Recognition of an acyl carrier protein by an antibody Fv

The target, an acyl carrier protein from Magnetococcaceae: MSATDAAFTAIRETLSEIIANRGETPPEITLETSVRETVVLDSFEWAEFAIAIELKLGADPFDRMRERNADIHRVADIVALFDPA

The starting Fv, with heavy (HC) and light (LC) chains: VH: DVQLQESGPSLVKPSQTLSLTCSVTGDVSPTADWSWIRKFPGNRLEYMGFVNFFGDVYYNPSLKSRISITRDTSKNQYYLDLNSVTTEDTATYYCANDLSGYWGQGTLVTVSA VL: DIVLTQSPATLSVTPGNSVSLSCRASQSVSKRLHWYQQKSHESPRLLIKYASELMSGIPSRFSGSGSGTDFTLSINSVETEDFGMYFCQQTKTRPYTFGGGTKLEIK

A model of the two together, with the target as the first chain:
Amino acid sequence: MSATDAAFTAIRETLSEIIANRGETPPEITLETSVRETVVLDSFEWAEFAIAIELKLGADPFDRMRERNADIHRVADIVALFDPA
Amino acid sequence: DVQLQESGPSLVKPSQTLSLTCSVTGDVSPTADWSWIRKFPGNRLEYMGFVNFFGDVYYNPSLKSRISITRDTSKNQYYLDLNSVTTEDTATYYCANDLSGYWGQGTLVTVSA
Amino acid sequence: DIVLTQSPATLSVTPGNSVSLSCRASQSVSKRLHWYQQKSHESPRLLIKYASELMSGIPSRFSGSGSGTDFTLSINSVETEDFGMYFCQQTKTRPYTFGGGTKLEIK
Repeated sequence: MSATDAAFTAIRETLSEIIANRGETPPEITLETSVRETVVLDSFEWAEFAIAIELKLGADPFDRMRERNADIHRVADIVALFDPA
Repeated sequence: DVQLQESGPSLVKPSQTLSLTCSVTGDVSPTADWSWIRKFPGNRLEYMGFVNFFGDVYYNPSLKSRISITRDTSKNQYYLDLNSVTTEDTATYYCANDLSGYWGQGTLVTVSA
Repeated sequence: DIVLTQSPATLSVTPGNSVSLSCRASQSVSKRLHWYQQKSHESPRLLIKYASELMSGIPSRFSGSGSGTDFTLSINSVETEDFGMYFCQQTKTRPYTFGGGTKLEIK
């Protein structure tokens, strides 16, 4: 499994768990899934996402988003934060 | 530290749109969302909705399509519009940062003919 | 919607005594239950997040416990500054909801 595939797997699983924990059925999550329209998290949920991803992937996605001035719209954009710079 | 201040009219007529501004100063978390909460006479609190870091919104279904929450990140301001108000919308309105527990001082809006 | 039932509605206490405030959820909210204090003429203040995590600057006489549906806010040795309203809030299931509040007043 490539580093990109591992990052996608971790992100997909974390988003699905957050949605399920909320009491909803997680949608199918792909690289094209919108995190602005289809998967809308609040601050509690984004904080949990960040903690989970740091544990799984070794870095806080929001630190990387700020460092890279990334524009996040789809799951693929979050996955890209874990590509080599 | 973060400081929040609500501003807007204190009196609104029925059927009009209630418009409030939350002005935020200080250092904020990148995962912060900015919520609107109202407190009715009799101490009942209602979570109205939020706008998150990306600008995406969530609205309480009880407000249906009457509510709009927007932001201007260049001014660090967050806005609430509530359409077609009735006297049942009379409440103290607060803006808040959920995780930090910072709330504005609140603004009483009375809806009266 | 998840209903949070707070009891008692009013709690009269002599300063120095200890009290417990109850918040019961209509379905499990896991640990996504938070406690706020609102004194007369003030904004709500977050005391405890995630059932038991005391916020910075909140006196250690405040504590929280519980998970699932039954939650308790405890105040050991109530002080005169503690009188006011206490609300619980759940953030597990949308829409997020608040309890009806408990008024803590001097006996």

The site centres on a helical stretch from Ser43 to Glu48, flanked by Arg22, Arg36, Asp42, Phe62, Met65 and Arg66. Antibody residues are labelled HC or LC and numbered sequentially along each chain; unlabelled residues belong to the target. All structures and effects on binding come from computation, and none has been measured. Each mutant is compared with the template, the best design so far.

LC R32Q/R94N is predicted to be advantageous. The two arginines formed salt bridges with Glu48 and Glu45, respectively, but LC Arg94 also lay near the like-charged Arg22. In a shifted pose, LC Gln32 packs against Arg22 and hydrogen-bonds to Asp42, LC Asn94 has no steady partner, and LC His34 and LC Lys49 meet Phe44. Relief of repulsion and the new fit may outweigh the lost bridges. This mutant becomes the template.

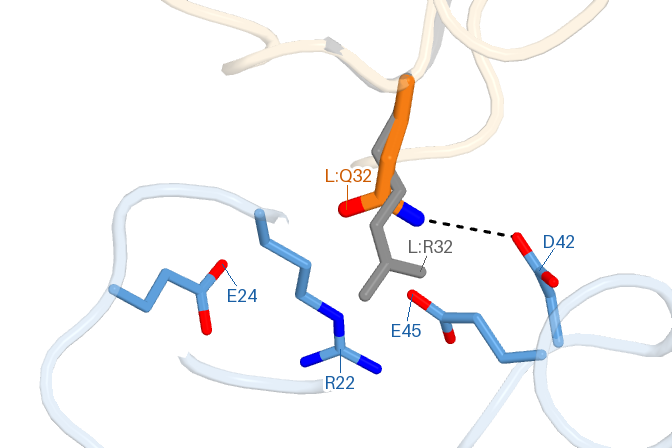
LC R32Q near Arg22, Glu24, Asp42 and Glu45, with the old binder laid onto the new pose (old side chain gray, new orange, target residues blue). Dashes in these pictures mark polar contacts in a single prediction; the discussion ignores those that don't recur across predictions.

HC S100L with LC V29I/S30G/P95S is predicted to be tolerated, and the template stays. HC Leu100 gains a contact with Phe44 while LC His34 loses one, and LC Gly30 gives up the serine's hydrogen bond to the Arg22 backbone. The other two positions make no steady contact. Gains and losses seem to cancel.

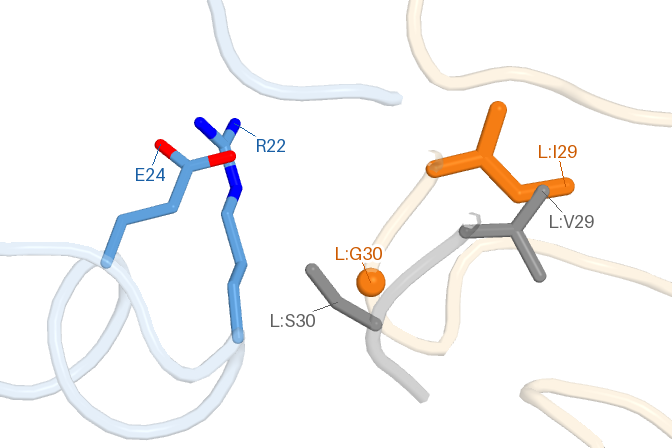
LC S30G and V29I near Arg22 and Glu24.

For HC F54V, the prediction is severe damage. HC Phe54, in CDR-H2, packs against Val35, Arg36, Trp46 and Ile72, and its backbone hydrogen-bonds to Arg36. The mutant cannot be placed reliably on the target; valine is probably too short to span this largely hydrophobic patch.

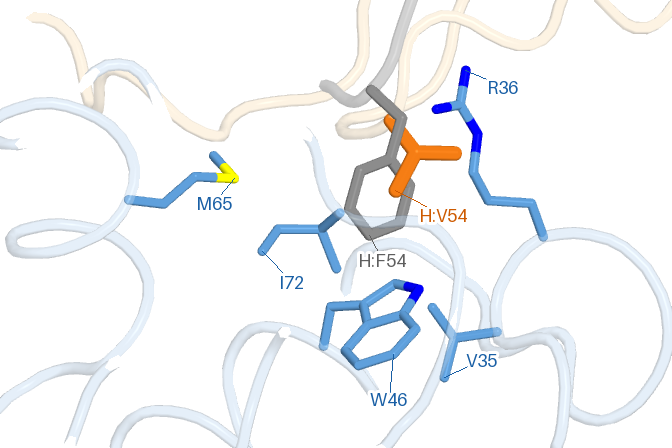
HC F54V laid onto the earlier pose, with Val35, Arg36, Trp46, Met65 and Ile72.

HC T31F/D33S/F53V/F54V is predicted to be damaging. In the template, HC Thr31 and HC Phe53 lie against Trp46 and Phe62, and HC Asp33 against Ser43. Again no dependable pose emerges. F54V could account for this alone, so little is learned about its companions.

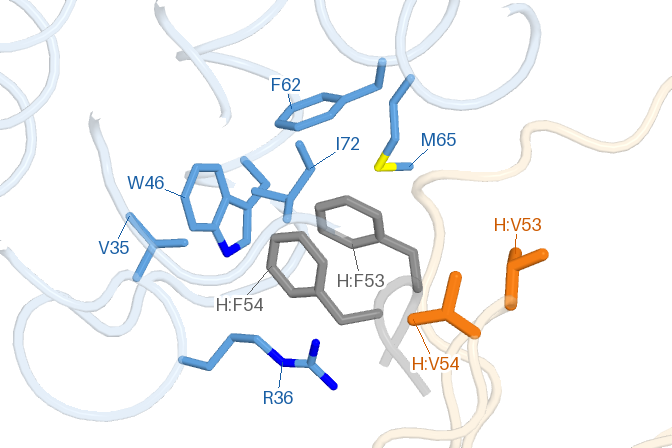
HC F54V and F53V laid onto the earlier pose, with Arg36, Trp46, Phe62, Met65 and neighbours.

HC D56P is expected to be highly damaging. The aspartate packs against Arg36 and forms a salt bridge with it. Proline removes the charge and restricts the CDR-H2 backbone, and either change might explain why the binding geometry becomes uncertain.

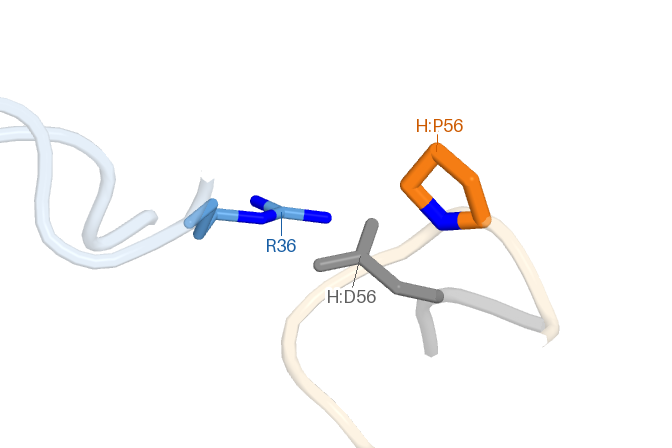
HC D56P laid onto the earlier pose, beside Arg36.

HC F53Y/Y58A/L99R with LC Y50F makes little predicted difference and is set aside. HC Tyr53 keeps Met65 but leaves Trp46 and Phe62, HC Arg99 leaves Ser43 and Phe44, and position 58 had little contact to lose. LC Phe50 lacks the hydroxyl that bonded to Asp42 but packs along Phe44, Glu45 and Glu48. New polar contacts, including a salt bridge from LC Lys49 to Glu48, may compensate.

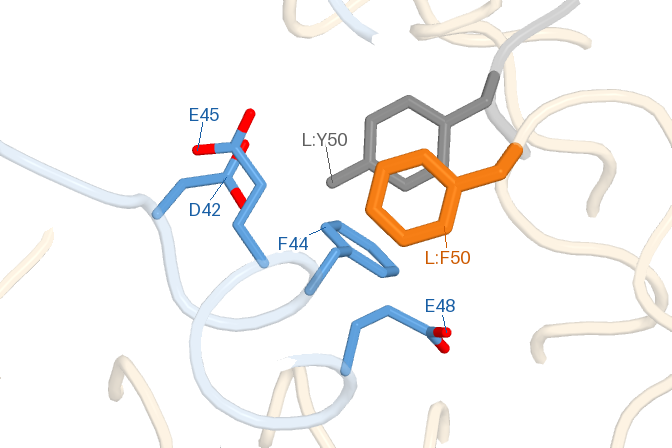
LC Y50F with Asp42, Phe44, Glu45 and Glu48.

The single mutation HC F53L is predicted to be strongly advantageous. Leucine keeps the contacts with Trp46 and Phe62 and releases Met65. Its neighbour HC Phe54 now also reaches Phe62 and Met65, HC Thr31 meets Ala47, and HC Asp98 hydrogen-bonds to Ser43, although two LC contacts lapse. The smaller hydrophobic side chain plausibly lets the loop settle more closely. The mutation is carried forward.

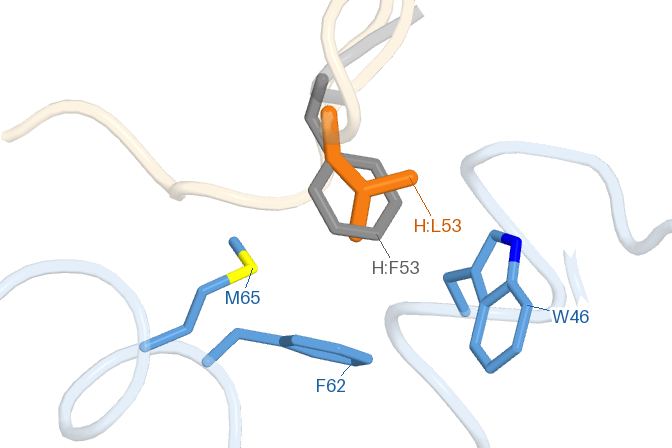
HC F53L with Trp46, Phe62 and Met65.

HC F54P with LC K49R is predicted to be very damaging. Proline removes a ring that now touches six target residues, while arginine replaces a framework lysine lying against Phe44. No convincing pose is found. The earlier valine result points to HC position 54, though the two mutations are not separated.

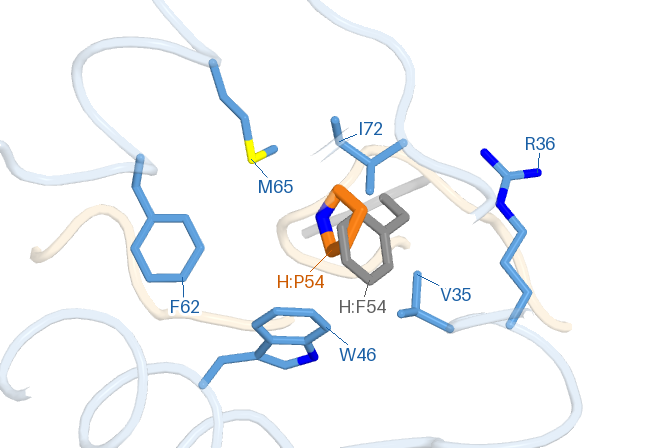
HC F54P with Val35, Arg36, Trp46, Phe62, Met65 and Ile72.

HC L99P, in CDR-H3, is tolerated in the prediction, leaving the template unchanged. Proline packs against Ser43 and Phe44 as leucine did, and neighbouring HC Asp98 trades its hydrogen bond to Ser43 for contact with Phe44. A compact nonpolar residue appears sufficient here.

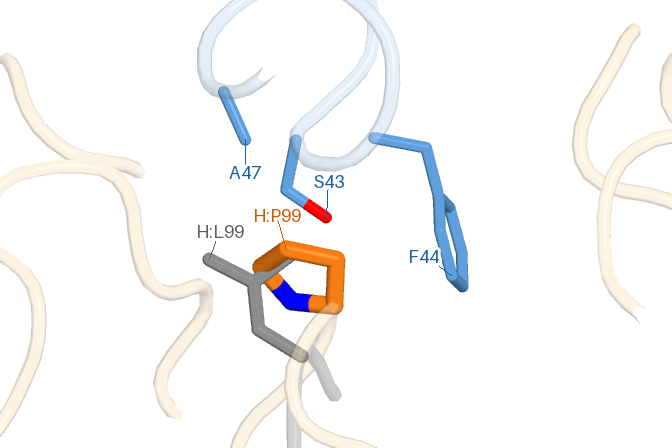
HC L99P with Ser43, Phe44 and Ala47.

HC P30R/T31G/Y58L with LC Y50S is predicted to be damaging. HC Arg30 gains salt bridges to Asp60 and Asp63, but puts a positive charge beside Arg66, against which the proline packed. HC Gly31 loses most of the threonine's packing on Trp46, Ala47 and Phe62, and neither HC Leu58 nor LC Ser50 holds a contact. Repulsion and lost packing may outweigh the bridges.

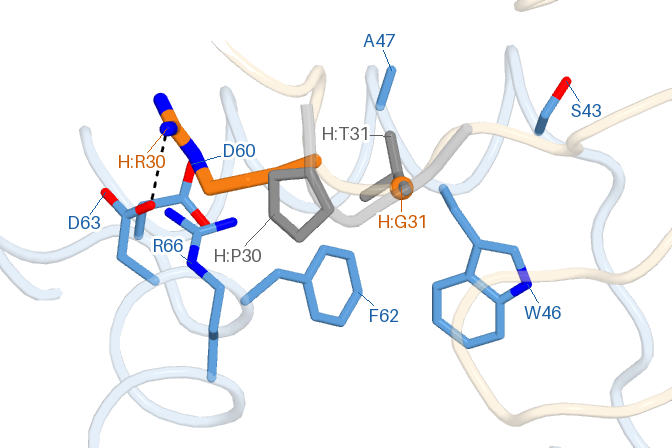
HC P30R and T31G with Trp46, Asp60, Phe62, Asp63, Arg66 and neighbours.

Taken alone, LC Y50S is predicted to be advantageous. Serine gives up the tyrosine's hydrogen bond to Asp42 and only grazes Phe44. In CDR-L1, however, LC Ser30 now packs against Arg22 and bonds to Glu24, and LC Gln32 bonds to Arg22. Removing the ring may let this loop fit better. The mutation joins the template, and the previous loss probably arose from the HC changes.

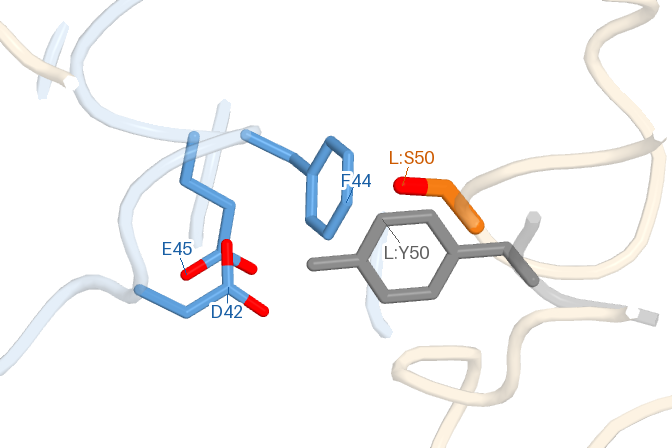
LC Y50S with Asp42, Phe44 and Glu45.

HC V28P/T31V/D33N/L99P brings a predicted advantage. HC Pro28 makes a backbone hydrogen bond to Arg66, which the valine scarcely reached, and HC Asp27 gains a salt bridge to the same residue. HC Val31 keeps the threonine's contacts with a wholly nonpolar side chain, HC Asn33 loosens its contact with Ser43, and HC Pro99 stays on Ser43 and Phe44. The hold on Arg66 is a plausible cause, but no one mutation can be credited. All four are retained.

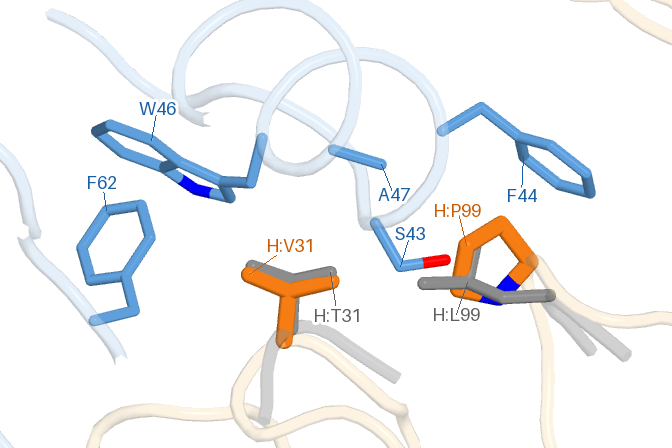
HC T31V and L99P with Ser43, Phe44, Trp46, Ala47 and Phe62.

HC P30L/G55P is expected to be damaging. HC Leu30 adds Asp63 to the proline's contacts with Phe62 and Arg66, and HC Pro55 brushes Arg36, where glycine had no partner. Yet HC Asp27 and HC Pro28 lose their bonds to Arg66, and HC Phe54 leaves Phe62. Altered backbone preferences may displace both loops.

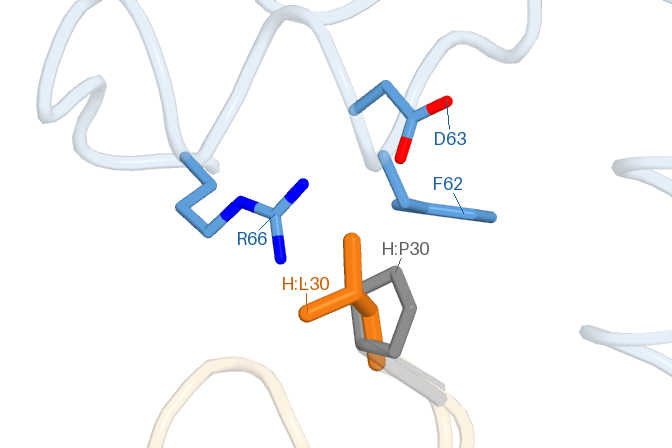
HC P30L with Phe62, Asp63 and Arg66.

LC K49L is predicted to be severely damaging. Leucine keeps the lysine's contact with Phe44 and adds Ala47 and Glu48, so local packing does not explain the result. Across the interface, both bonds from CDR-H1 to Arg66 disappear and HC Val31 leaves Ala47. A positive charge may suit the acidic surroundings of Glu48 better, and its removal may disturb the wider fit.

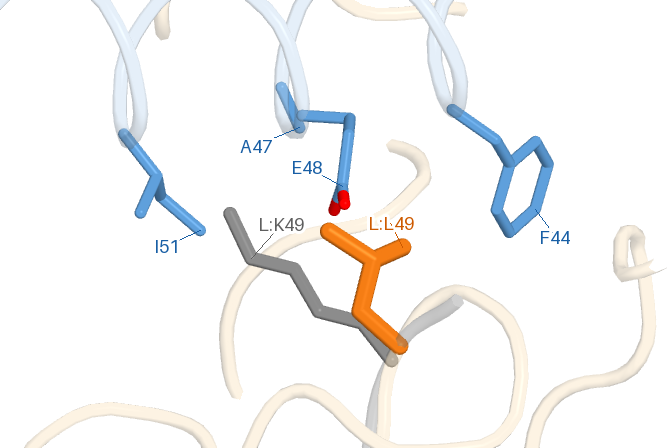
LC K49L with Phe44, Ala47, Glu48 and Ile51, the old binder laid onto the new pose.

LC S30W is predicted to be tolerated and is not adopted. Tryptophan keeps the serine's contact with Arg22 and also covers Glu24. LC Lys92 loses both a salt bridge to Glu24 and an unfavourable approach to Arg22, and LC Leu46 leaves Phe44. This edge of the site seems to accept bulk without rewarding it.

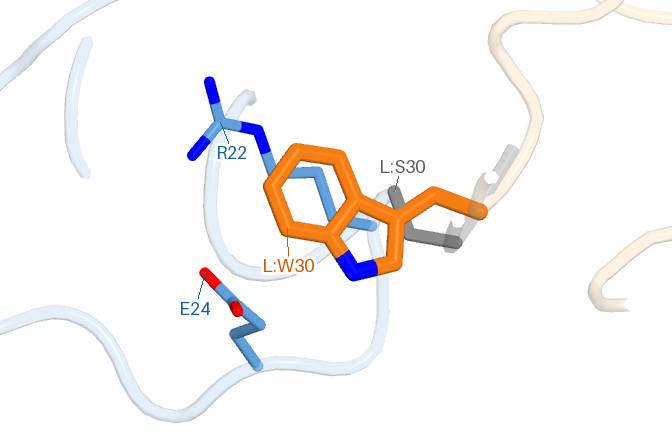
LC S30W with Arg22 and Glu24.

For HC P30I/V31W, the predicted effect is damaging. Both larger residues keep the old contacts, with isoleucine adding Met65 and tryptophan Ala50. However, HC Pro28 loses its bond to Arg66 and HC Phe54 leaves Phe62, suggesting that the extra bulk displaces better interactions.

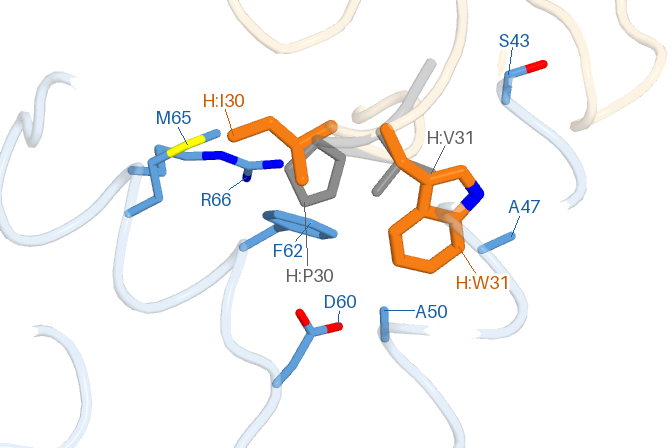
HC V31W and P30I with Ala47, Ala50, Phe62, Met65, Arg66 and neighbours.

HC N33T/L53F is predicted to be damaging. HC Thr33 forms hydrogen bonds to Ser43, which the asparagine only skimmed. The restored HC Phe53 regains Met65, while HC Phe54 loses both Met65 and Phe62. This mirrors the F53L result and suggests that adjacent rings compete for the same surface.

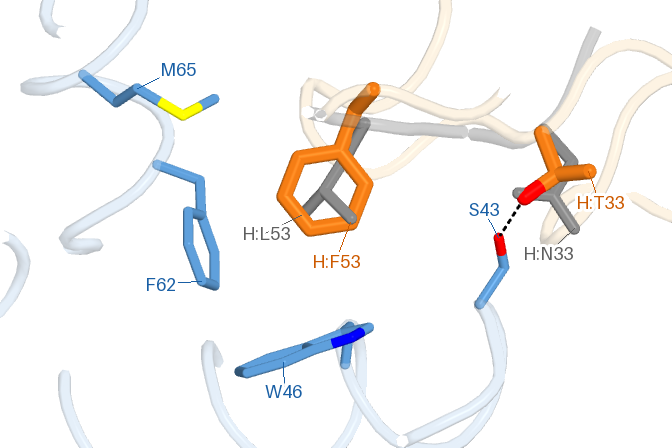
HC L53F and N33T with Ser43, Trp46, Phe62 and Met65.

The best design carries HC V28P/T31V/D33N/F53L/L99P and LC R32Q/Y50S/R94N. It is predicted to bind far better than the starting Fv, with a confidently modelled interface.

Its sequence: VH: DVQLQESGPSLVKPSQTLSLTCSVTGDPSPVANWSWIRKFPGNRLEYMGFVNLFGDVYYNPSLKSRISITRDTSKNQYYLDLNSVTTEDTATYYCANDPSGYWGQGTLVTVSA VL: DIVLTQSPATLSVTPGNSVSLSCRASQSVSKQLHWYQQKSHESPRLLIKSASELMSGIPSRFSGSGSGTDFTLSINSVETEDFGMYFCQQTKTNPYTFGGGTKLEIK

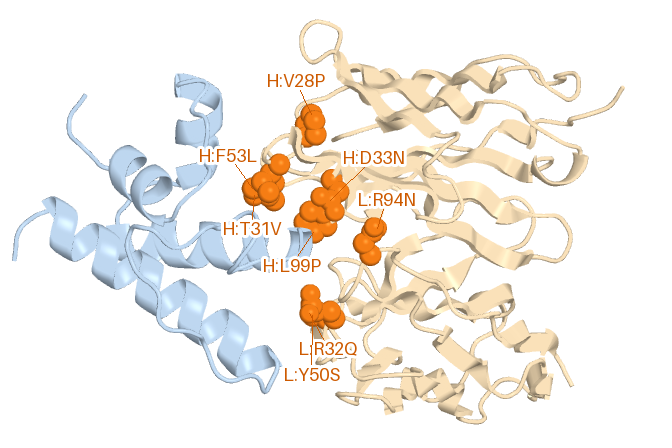
The final complex, with the target pale blue, the binder pale orange and side chains that differ from the start as orange spheres.

The predictions favour a binder that covers the hydrophobic surface of Trp46, Phe62, Met65 and Ile72 with phenylalanine at HC 54, supported by the smaller leucine at HC 53 and valine at HC 31. They also favour acidic partners for the flanking arginines: HC Asp56 for Arg36, and HC Asp27 for Arg66, alongside prolines at HC 28 and 30. Phe44 is well served by lysine at LC 49 and leucine or proline at HC 99, with a small serine nearby at LC 50. Neutral polar residues at LC 32 and 94, tested only together, are preferred to arginines, while LC 30 is permissive.

The changes to avoid are shrinking HC Phe54, putting proline at HC 56, replacing LC Lys49 with leucine and, on the evidence of combined mutations, enlarging HC 30 and 31 or restoring the ring at HC 53. In these models, added contacts seldom pay when they loosen the hold on Arg66 or draw HC Phe54 away from Phe62.